# Side-chain changes in a nanobody against a Chloroflexota RNA 2',3'-cyclic phosphodiesterase

The starting design is a nanobody (VHH) of 117 residues, modelled against an RNA 2',3'-cyclic phosphodiesterase from Chloroflexota. Every structure and binding effect described here is inferred by computation, and none has been observed in an experiment.

Target sequence: MNLRLFIAVELPEEWLAALARVQEALRVAGLDALRWTRPEGIHLTLKFLGEVPEERLAEVVQAMTRAAARARPFTLRLGQLGAFGGPQRPRVLWAGVEGELEALTRLWRALEAEVRPLGFPPERDTLAPHLTLARVPEPAQREVAGRLANVLPRVALPELPPLDVAAIALMRSLLSPGGARYQRLAVAPLARNSS

Starting nanobody: EVQLVESGGGLVQPGGSLRLSCVGSGRPIGYYPMGWYRQAPGQEPEFLARIRTDGSTKYADSVKGRFTISRDLAKSTVYLQMDYLKPEDTAVYYCNAEIPRDPDAAWGQGTQVTVSS

Modelled complex:
Amino acid sequence: MNLRLFIAVELPEEWLAALARVQEALRVAGLDALRWTRPEGIHLTLKFLGEVPEERLAEVVQAMTRAAARARPFTLRLGQLGAFGGPQRPRVLWAGVEGELEALTRLWRALEAEVRPLGFPPERDTLAPHLTLARVPEPAQREVAGRLANVLPRVALPELPPLDVAAIALMRSLLSPGGARYQRLAVAPLARNSS
Amino acid sequence: EVQLVESGGGLVQPGGSLRLSCVGSGRPIGYYPMGWYRQAPGQEPEFLARIRTDGSTKYADSVKGRFTISRDLAKSTVYLQMDYLKPEDTAVYYCNAEIPRDPDAAWGQGTQVTVSS
Repeated sequence: MNLRLFIAVELPEEWLAALARVQEALRVAGLDALRWTRPEGIHLTLKFLGEVPEERLAEVVQAMTRAAARARPFTLRLGQLGAFGGPQRPRVLWAGVEGELEALTRLWRALEAEVRPLGFPPERDTLAPHLTLARVPEPAQREVAGRLANVLPRVALPELPPLDVAAIALMRSLLSPGGARYQRLAVAPLARNSS
Repeated sequence: EVQLVESGGGLVQPGGSLRLSCVGSGRPIGYYPMGWYRQAPGQEPEFLARIRTDGSTKYADSVKGRFTISRDLAKSTVYLQMDYLKPEDTAVYYCNAEIPRDPDAAWGQGTQVTVSS
């Protein structure tokens, strides 16, 4: 059996609730033709692994654990709203992250180094960290493109405590027409603060 | 995103056959693992079949031997041939395209299949 796997930083409930309110504000402001990420499924993806045979699960967990052990905990903050795609063809609406981005990049590079020998090569030279809020269906792209410049600045970003990144998780993606659901399979803590 | 539109659903008697189509536009469907799911009212979505980018296929045990996934890259279309239909096959049928490097997928709107005498 193959499992559809990815590795991510999960968000605490306070962050998920706040991002759900951002999604609702965007919908009310005129972006209602989008496919919204389930609030409980919003996360910061570090690496998508794709279909992986279940018998290889243990080696993936071990690689993730080794990568996590090479990083110390750090914090992030909620950043600005944005979109991926072209100015006329937005594909993804997201919330950015700020804060200790160099630490996040080091964690990501450690993860890439540990999973590469398992047959998961790097797909890009840099991480573009983001929290996906919605995807734009192709028929809606032109309408959404015309509205983004006015809508995004008017949606207030919530005040949130810093996101403490102290672990990464191996997640299974369970695809659903109502939005993907995610199952946590394993958690790898980052290295404890030591002297 | 690739846009997906399903068609070919309808009413069919038990033991009958239907062929569903899923037409993709925007990006070429050959770059995506493509799949079929179904959902009956009040139930969780059920995986049925997947065709990977290399053309290899996988089926759920519940439909193996009765359902066949295929694709025509020139027509940007994925098919689900459904044979020996049973009343328990009644559901809304959805196709999807797995988004590259992402745990999510793009979905069609769904097409209703009703198996009833």

Residues are numbered sequentially along each chain, without an antibody numbering scheme.

The nanobody presents its CDR3 to a surface that mixes arginines with aromatic rings. Its P103 rests against target F6, F48 and Y182 and makes a backbone hydrogen bond to S173. Around it, binder E98 forms a salt bridge with target R4, while binder D102 and D104 pair with target R135. In CDR2, R50 pairs with target E51.

The framework also takes part. Binder Y37, P45, Y94 and W107 cover the target loop from L175 to P177, and binder E44 forms a salt bridge with target R181.

## I99Y and D102E

Both changes are in CDR3. Binder I99 lies against target R135, while D102 forms a salt bridge with that arginine and a backbone hydrogen bond to target R4.

The design is predicted to bind more tightly than the start, and both changes are carried forward. Y99 still lies against R135, and E102 keeps both interactions of the aspartate. Elsewhere, binder E1 gains a backbone hydrogen bond with target E138, and binder D104 loses its salt bridge to R135. An aromatic ring offers a broad face to an arginine, which may help, but this design cannot separate the two changes.

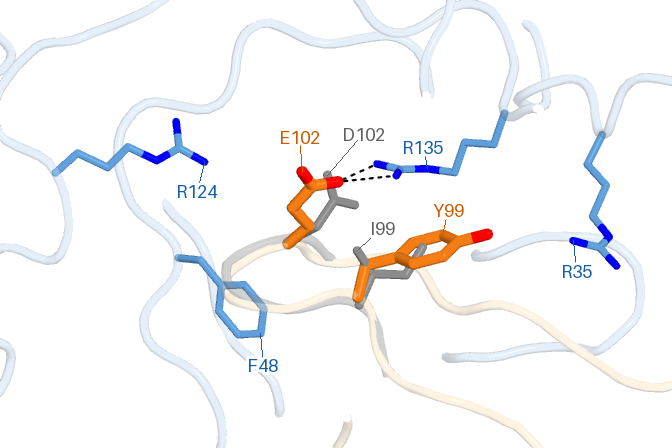
I99Y and D102E near target R35, F48, R124 and R135, with old side chains in gray, new ones in orange and target residues in blue. In every panel, a dashed line is a polar contact in that particular model; a bond that most other predictions lack is treated as absent in the text.

## K58E

This change reverses the charge of binder K58, a CDR2 residue that only grazes target N2.

It scores level with the best design so far and is not kept. E58 sits near target E51, a potentially repulsive pairing. Binder Y99 and D104 gain backbone hydrogen bonds to target R4, while binder E1 loses those to target V136 and E138. These gains and losses may offset each other.

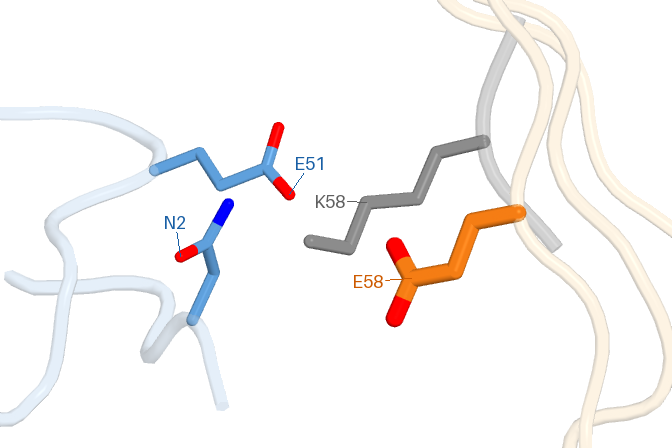
K58E with target N2 and E51.

## R101G and D104L

In CDR3, R101 lies against target E123. D104 makes light contact with target R4, L175, A180 and Y182.

The pair scores far below the best design so far and is dropped. The modelled complex has no reliable arrangement, so new contacts cannot be read. Glycine could loosen the loop, or leucine could be a poor substitute for an acid near the target's arginines.

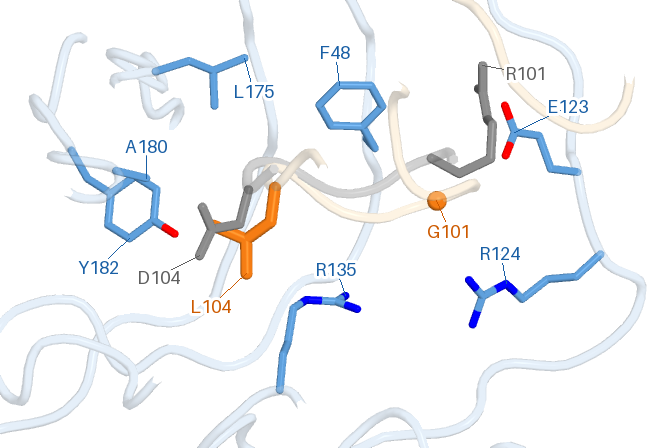
R101G and D104L with nearby target residues, including F48, E123, R135, L175 and Y182.

## R101G

Here the CDR3 arginine that lies against target E123 becomes glycine, and binder D104 stays in place.

The change is predicted to stabilize the complex and joins the best design so far. G101 only brushes target F48 and E123, so added contact does not explain the gain. Glycine may let the loop turn more easily, or it may help to remove a positive charge near an arginine-rich surface. The result also implicates D104L in the previous loss, at least when combined with G101.

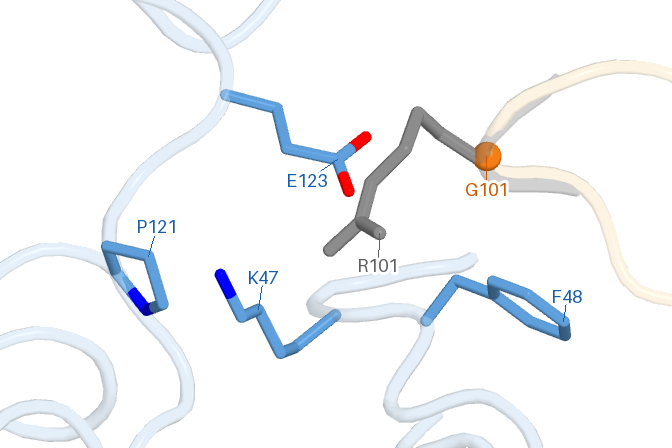
R101G with target K47, F48, P121 and E123.

## P28D and R52Y

Binder P28 is in CDR1 and R52 is in CDR2. Neither has a persistent contact with the target.

Predicted binding is essentially unchanged, and the pair is set aside. D28 and Y52 also stay clear of the target, which probably explains why such different chemistry has so little effect.

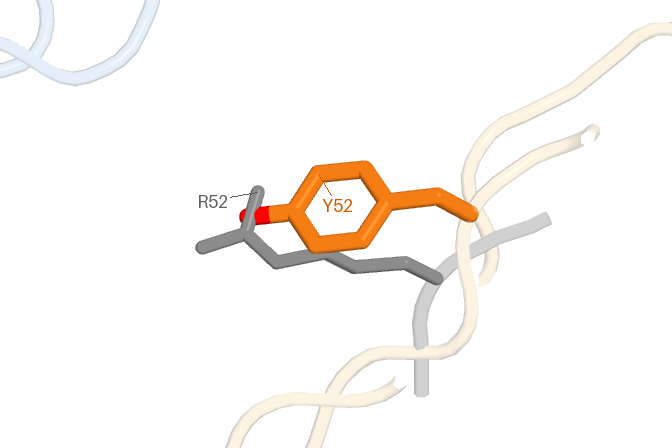
R52Y, with no target residue near enough to draw.

## P28D

The CDR1 proline, which lies away from the interface, is now replaced on its own.

The design is neither superior nor inferior by the score, and P28 stays. The aspartate finds no lasting partner on the target. The loop appears to tolerate both the added charge and the loss of the proline ring.

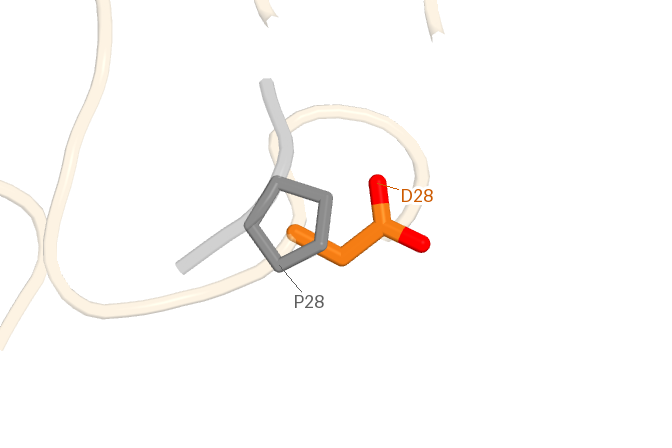
P28D, with no target residue in range.

## R52Y

This design takes the other half of that pair, replacing the CDR2 arginine that has no regular target partner.

It scores about the same as the best design so far and is not retained. Y52 reaches the edge of target E51, while binder Y37 loses its contact with target L175. So light a new contact seems to be worth little alone.

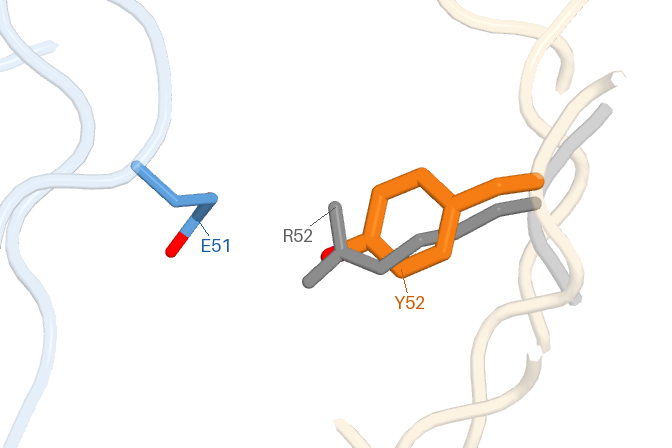
R52Y beside target E51.

## P28D and T53I

The CDR1 change is combined with a hydrophobic replacement for T53 in CDR2. Neither original residue engages the target consistently.

The pair is predicted neither to stabilize nor to destabilize the complex, and it is left behind. D28 and I53 remain off the interface. A greasier side chain presumably gains nothing without a target surface to bury it against.

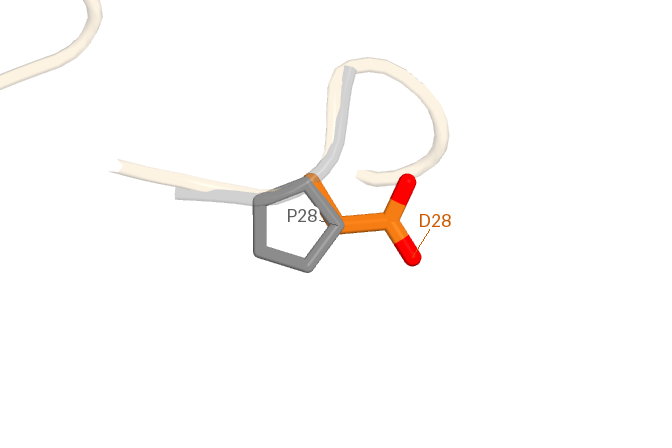
P28D from the P28D and T53I design, with no target residue close enough to show.

## T53I and Y99I

T53 in CDR2 stands apart from the target, whereas Y99 in CDR3 lies against target R135. The second change restores the starting residue.

This design is far inferior by the score, so neither change is kept. I53 still has no partner, and I99 only skims R135. Binder E1 loses a salt bridge with R135, while binder D104 gives up contact with target A180 and gains bonds to R4 and R135. Since T53I was tolerated alongside P28D, losing the tyrosine is the likelier cause.

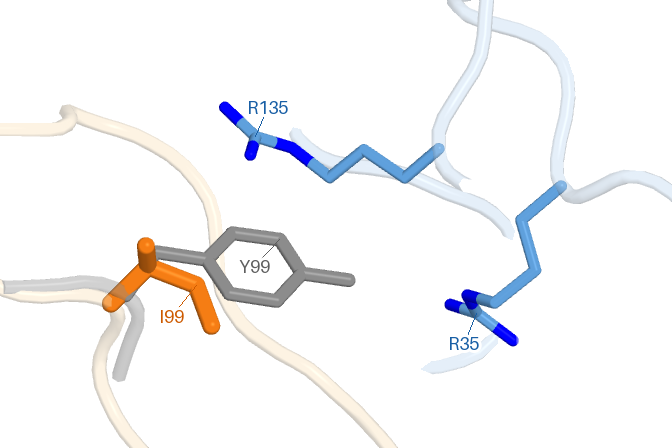
Y99I with target R35 and R135.

## P103F

P103 in CDR3 nestles against target F6, F48 and Y182, with a backbone hydrogen bond to target S173.

With phenylalanine here, the nanobody is predicted to bind far more weakly, and proline is retained. No dependable binding geometry emerges. An aromatic residue might seem suited to aromatic neighbours, but it may be too large for this pocket. It also removes the backbone constraint that proline places on the loop.

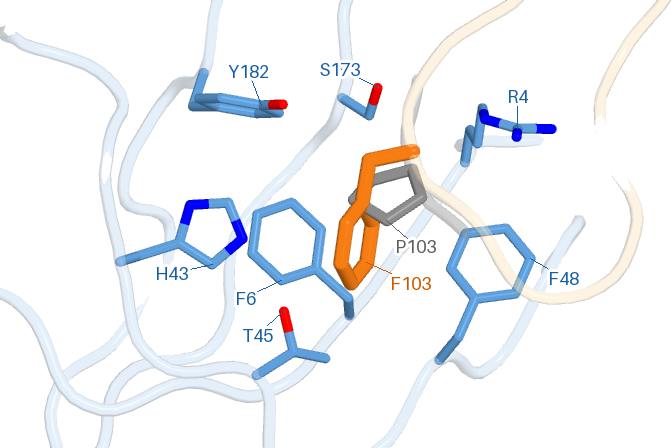
P103F among target R4, F6, H43, T45, F48, S173 and Y182.

## R52Y and K58E

Two CDR2 changes already tried separately are combined. R52 has no lasting target contact, and K58 grazes target N2.

Together they score above the best design so far, and both are carried forward. E58 now hydrogen-bonds to N2, although it remains near the like charge of target E51, and Y52 lightly touches E51. Binder P103 gains a backbone hydrogen bond to target R4, and binder E98 also sits close to E51.

Neither change helped alone, though K58E was tested before G101 was in place. The pair may let CDR2 settle where the glutamate can reach N2. Removing two positive charges may also suit the target's basic surface.

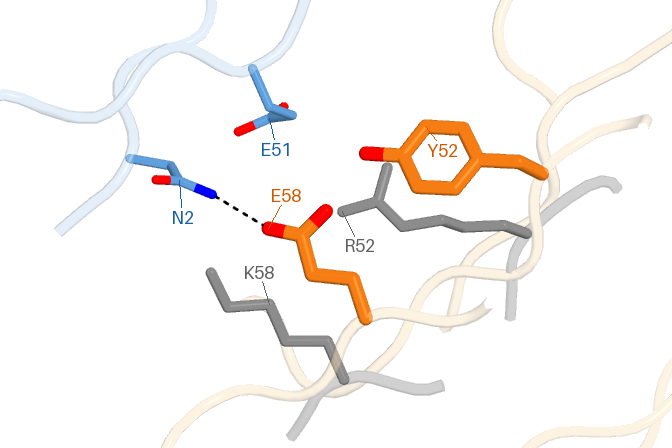
R52Y and K58E with target N2 and E51.

## P103I and A106F

Both positions are in CDR3. P103 occupies the pocket of target F6, F48 and Y182, with backbone hydrogen bonds to R4 and S173. A106 has only a glancing contact with target R35.

The pair is predicted to destabilize the complex greatly and is discarded. I103 keeps the proline's contacts and adds target H43 and T45, while F106 finds no partner. Binder Y52 and E58 gain contacts with target N2, but binder E1 loses its bonds to target R135, V136 and E138. A fuller pocket may come at the cost of the fit elsewhere, though either change could be responsible.

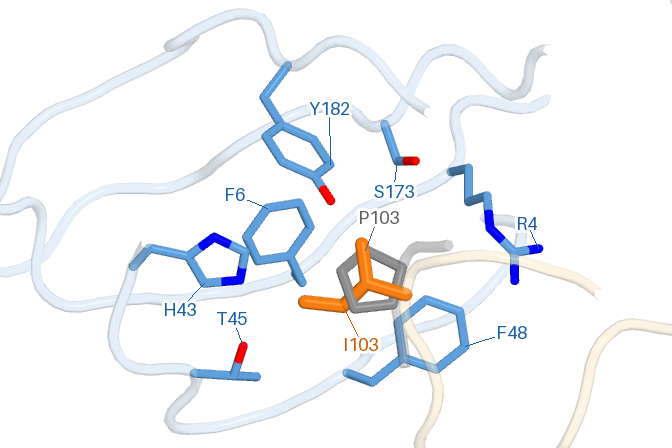
P103I with target R4, F6, H43, T45, F48, S173 and Y182.

## G26Q and G101W

Two glycines receive side chains. G26 in CDR1 brushes target E138, and G101 in CDR3 brushes target F48 and E123.

The design falls far below the best design so far in score, and both glycines stay. Q26 now presses against E138 and W101 against E123, and binder Y99 and D104 gain backbone hydrogen bonds to target R4. However, binder E1 loses its hold on target R135, V136 and E138. Added bulk may displace the N-terminus or strain a loop, but the effect cannot be assigned to one position.

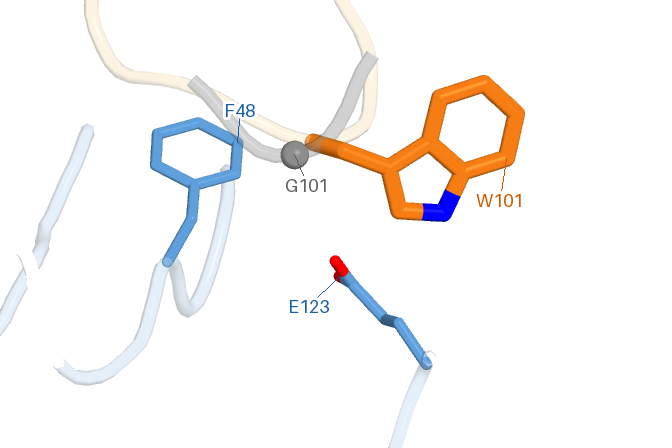
G101W with target F48 and E123.

## Y99F and P103A

These CDR3 changes remove the hydroxyl from Y99, which lies against target R135, and the ring from P103 in the aromatic pocket.

Predicted binding is weaker, and the pair is not kept. F99 maintains contact with R135. A103 still touches target F6 and Y182 and bonds to S173, but loses F48 and the hydrogen bond to R4. Binder V2 and Q3 also lose hydrogen bonds to target R35. An underfilled pocket is a plausible reason, although the missing hydroxyl may contribute.

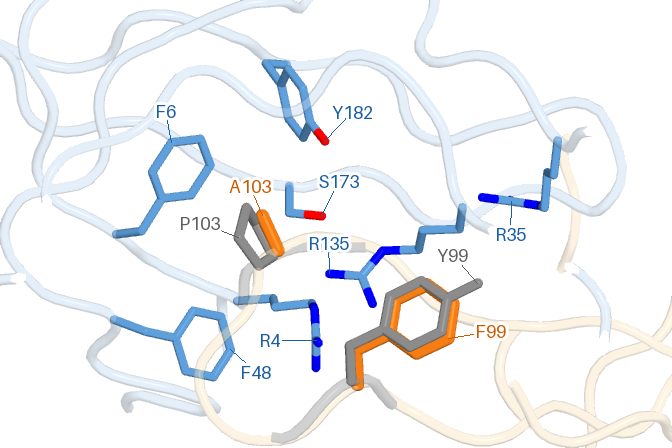
Y99F and P103A with nearby target residues, including F6, R35, F48, R135 and Y182.

## Y99I

The CDR3 tyrosine resting against target R135 returns to isoleucine, this time with no other change.

The result is far inferior by the score, and Y99 remains. I99 still contacts R135, but binder E1 loses its salt bridge to that arginine and its backbone hydrogen bonds to target V136 and E138. This isolates the value of the tyrosine. Its flat ring may hold R135 in a position that also suits the nanobody's N-terminus, which a branched aliphatic side chain may do less well.

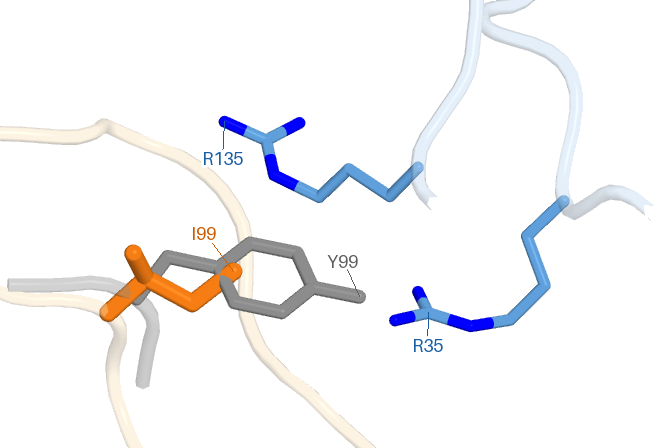
Y99I on its own, beside target R35 and R135.

## Y52N and A106D

Y52 in CDR2 lightly touches target E51, and A106 in CDR3 lightly touches target R35.

The design is predicted to bind more weakly, so both changes are dropped. N52 loses contact with the target. D106 forms a salt bridge with R35, but binder V2 and Q3 lose their hydrogen bonds to that arginine, and binder E1 loses its bond to target E138. The aspartate may compete with the N-terminus for R35, though removing the tyrosine could also matter.

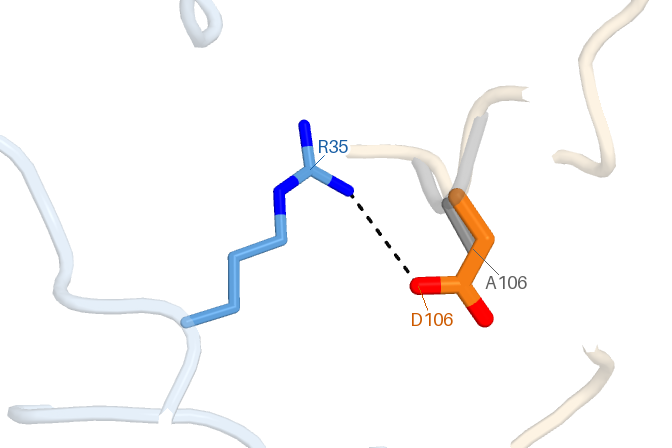
A106D with target R35.

## R50Y and E98F

Two charged residues become aromatic. R50 in CDR2 forms a salt bridge with target E51 and lies near target R4. E98 in CDR3 does the reverse, pairing with R4 and lying near E51.

The changes are predicted to destabilize the complex severely and are not adopted. The nanobody can no longer be placed on the target with confidence. The original residues probably form a balanced charge network with R4 and E51 that aromatic rings cannot replace, although their separate contributions are unknown.

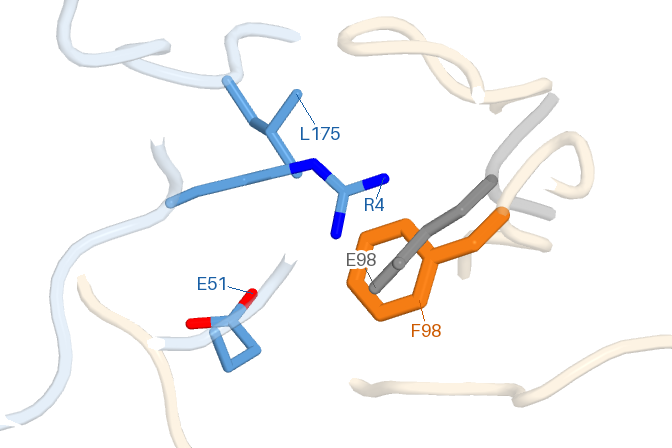
E98F with target R4, E51 and L175.

## The final design

The best design overall carries R52Y, K58E, I99Y, R101G and D102E. It scores far above the start, and its interface is predicted with confidence.

Final nanobody: EVQLVESGGGLVQPGGSLRLSCVGSGRPIGYYPMGWYRQAPGQEPEFLARIYTDGSTEYADSVKGRFTISRDLAKSTVYLQMDYLKPEDTAVYYCNAEYPGEPDAAWGQGTQVTVSS

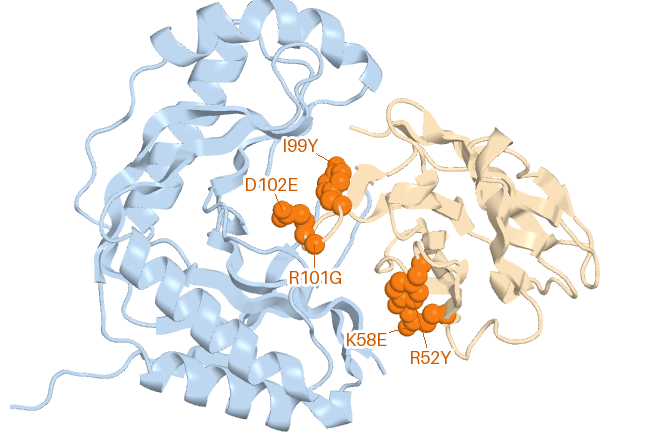
The whole final complex, with the target in pale blue, the nanobody in pale orange and the side chains that differ from the start as orange spheres.

## What this target wants from a binder

The predictions favor a CDR3 with proline at 103, seated against target F6, F48 and Y182, and tyrosine at 99 against target R135. Glycine is preferred to arginine at 101. Acids at 102 and 104 suit the basic surroundings, though neither holds a salt bridge in the final model, and the benefit of glutamate at 102 is not isolated.

Beside this loop, the predictions favor keeping binder R50 and E98 opposite target E51 and R4. Y52 and E58 help as a pair, with E58 bonding to target N2. The changes tried at binder positions 28 and 53 appear to matter little.

The framework completes the modelled interface, although it was not varied. Binder Y37, P45, Y94 and W107 supply nonpolar surface for target L175 to P177, and binder E44 pairs with target R181. Binder E1, V2 and Q3 make polar contacts with target R35 and the stretch from R135 to E138. Several poorer designs lose some of these N-terminal bonds, but so does one neutral design.

The predictions disfavor phenylalanine at 103, isoleucine at 99 and leucine at 104 alongside G101. On the weaker evidence of paired changes, they also disfavor other replacements for P103, bulk at 26, 101 or 106, aspartate at 106, and aromatics at 50 and 98. A new contact is not expected to help if it costs the ones already holding the nanobody in place.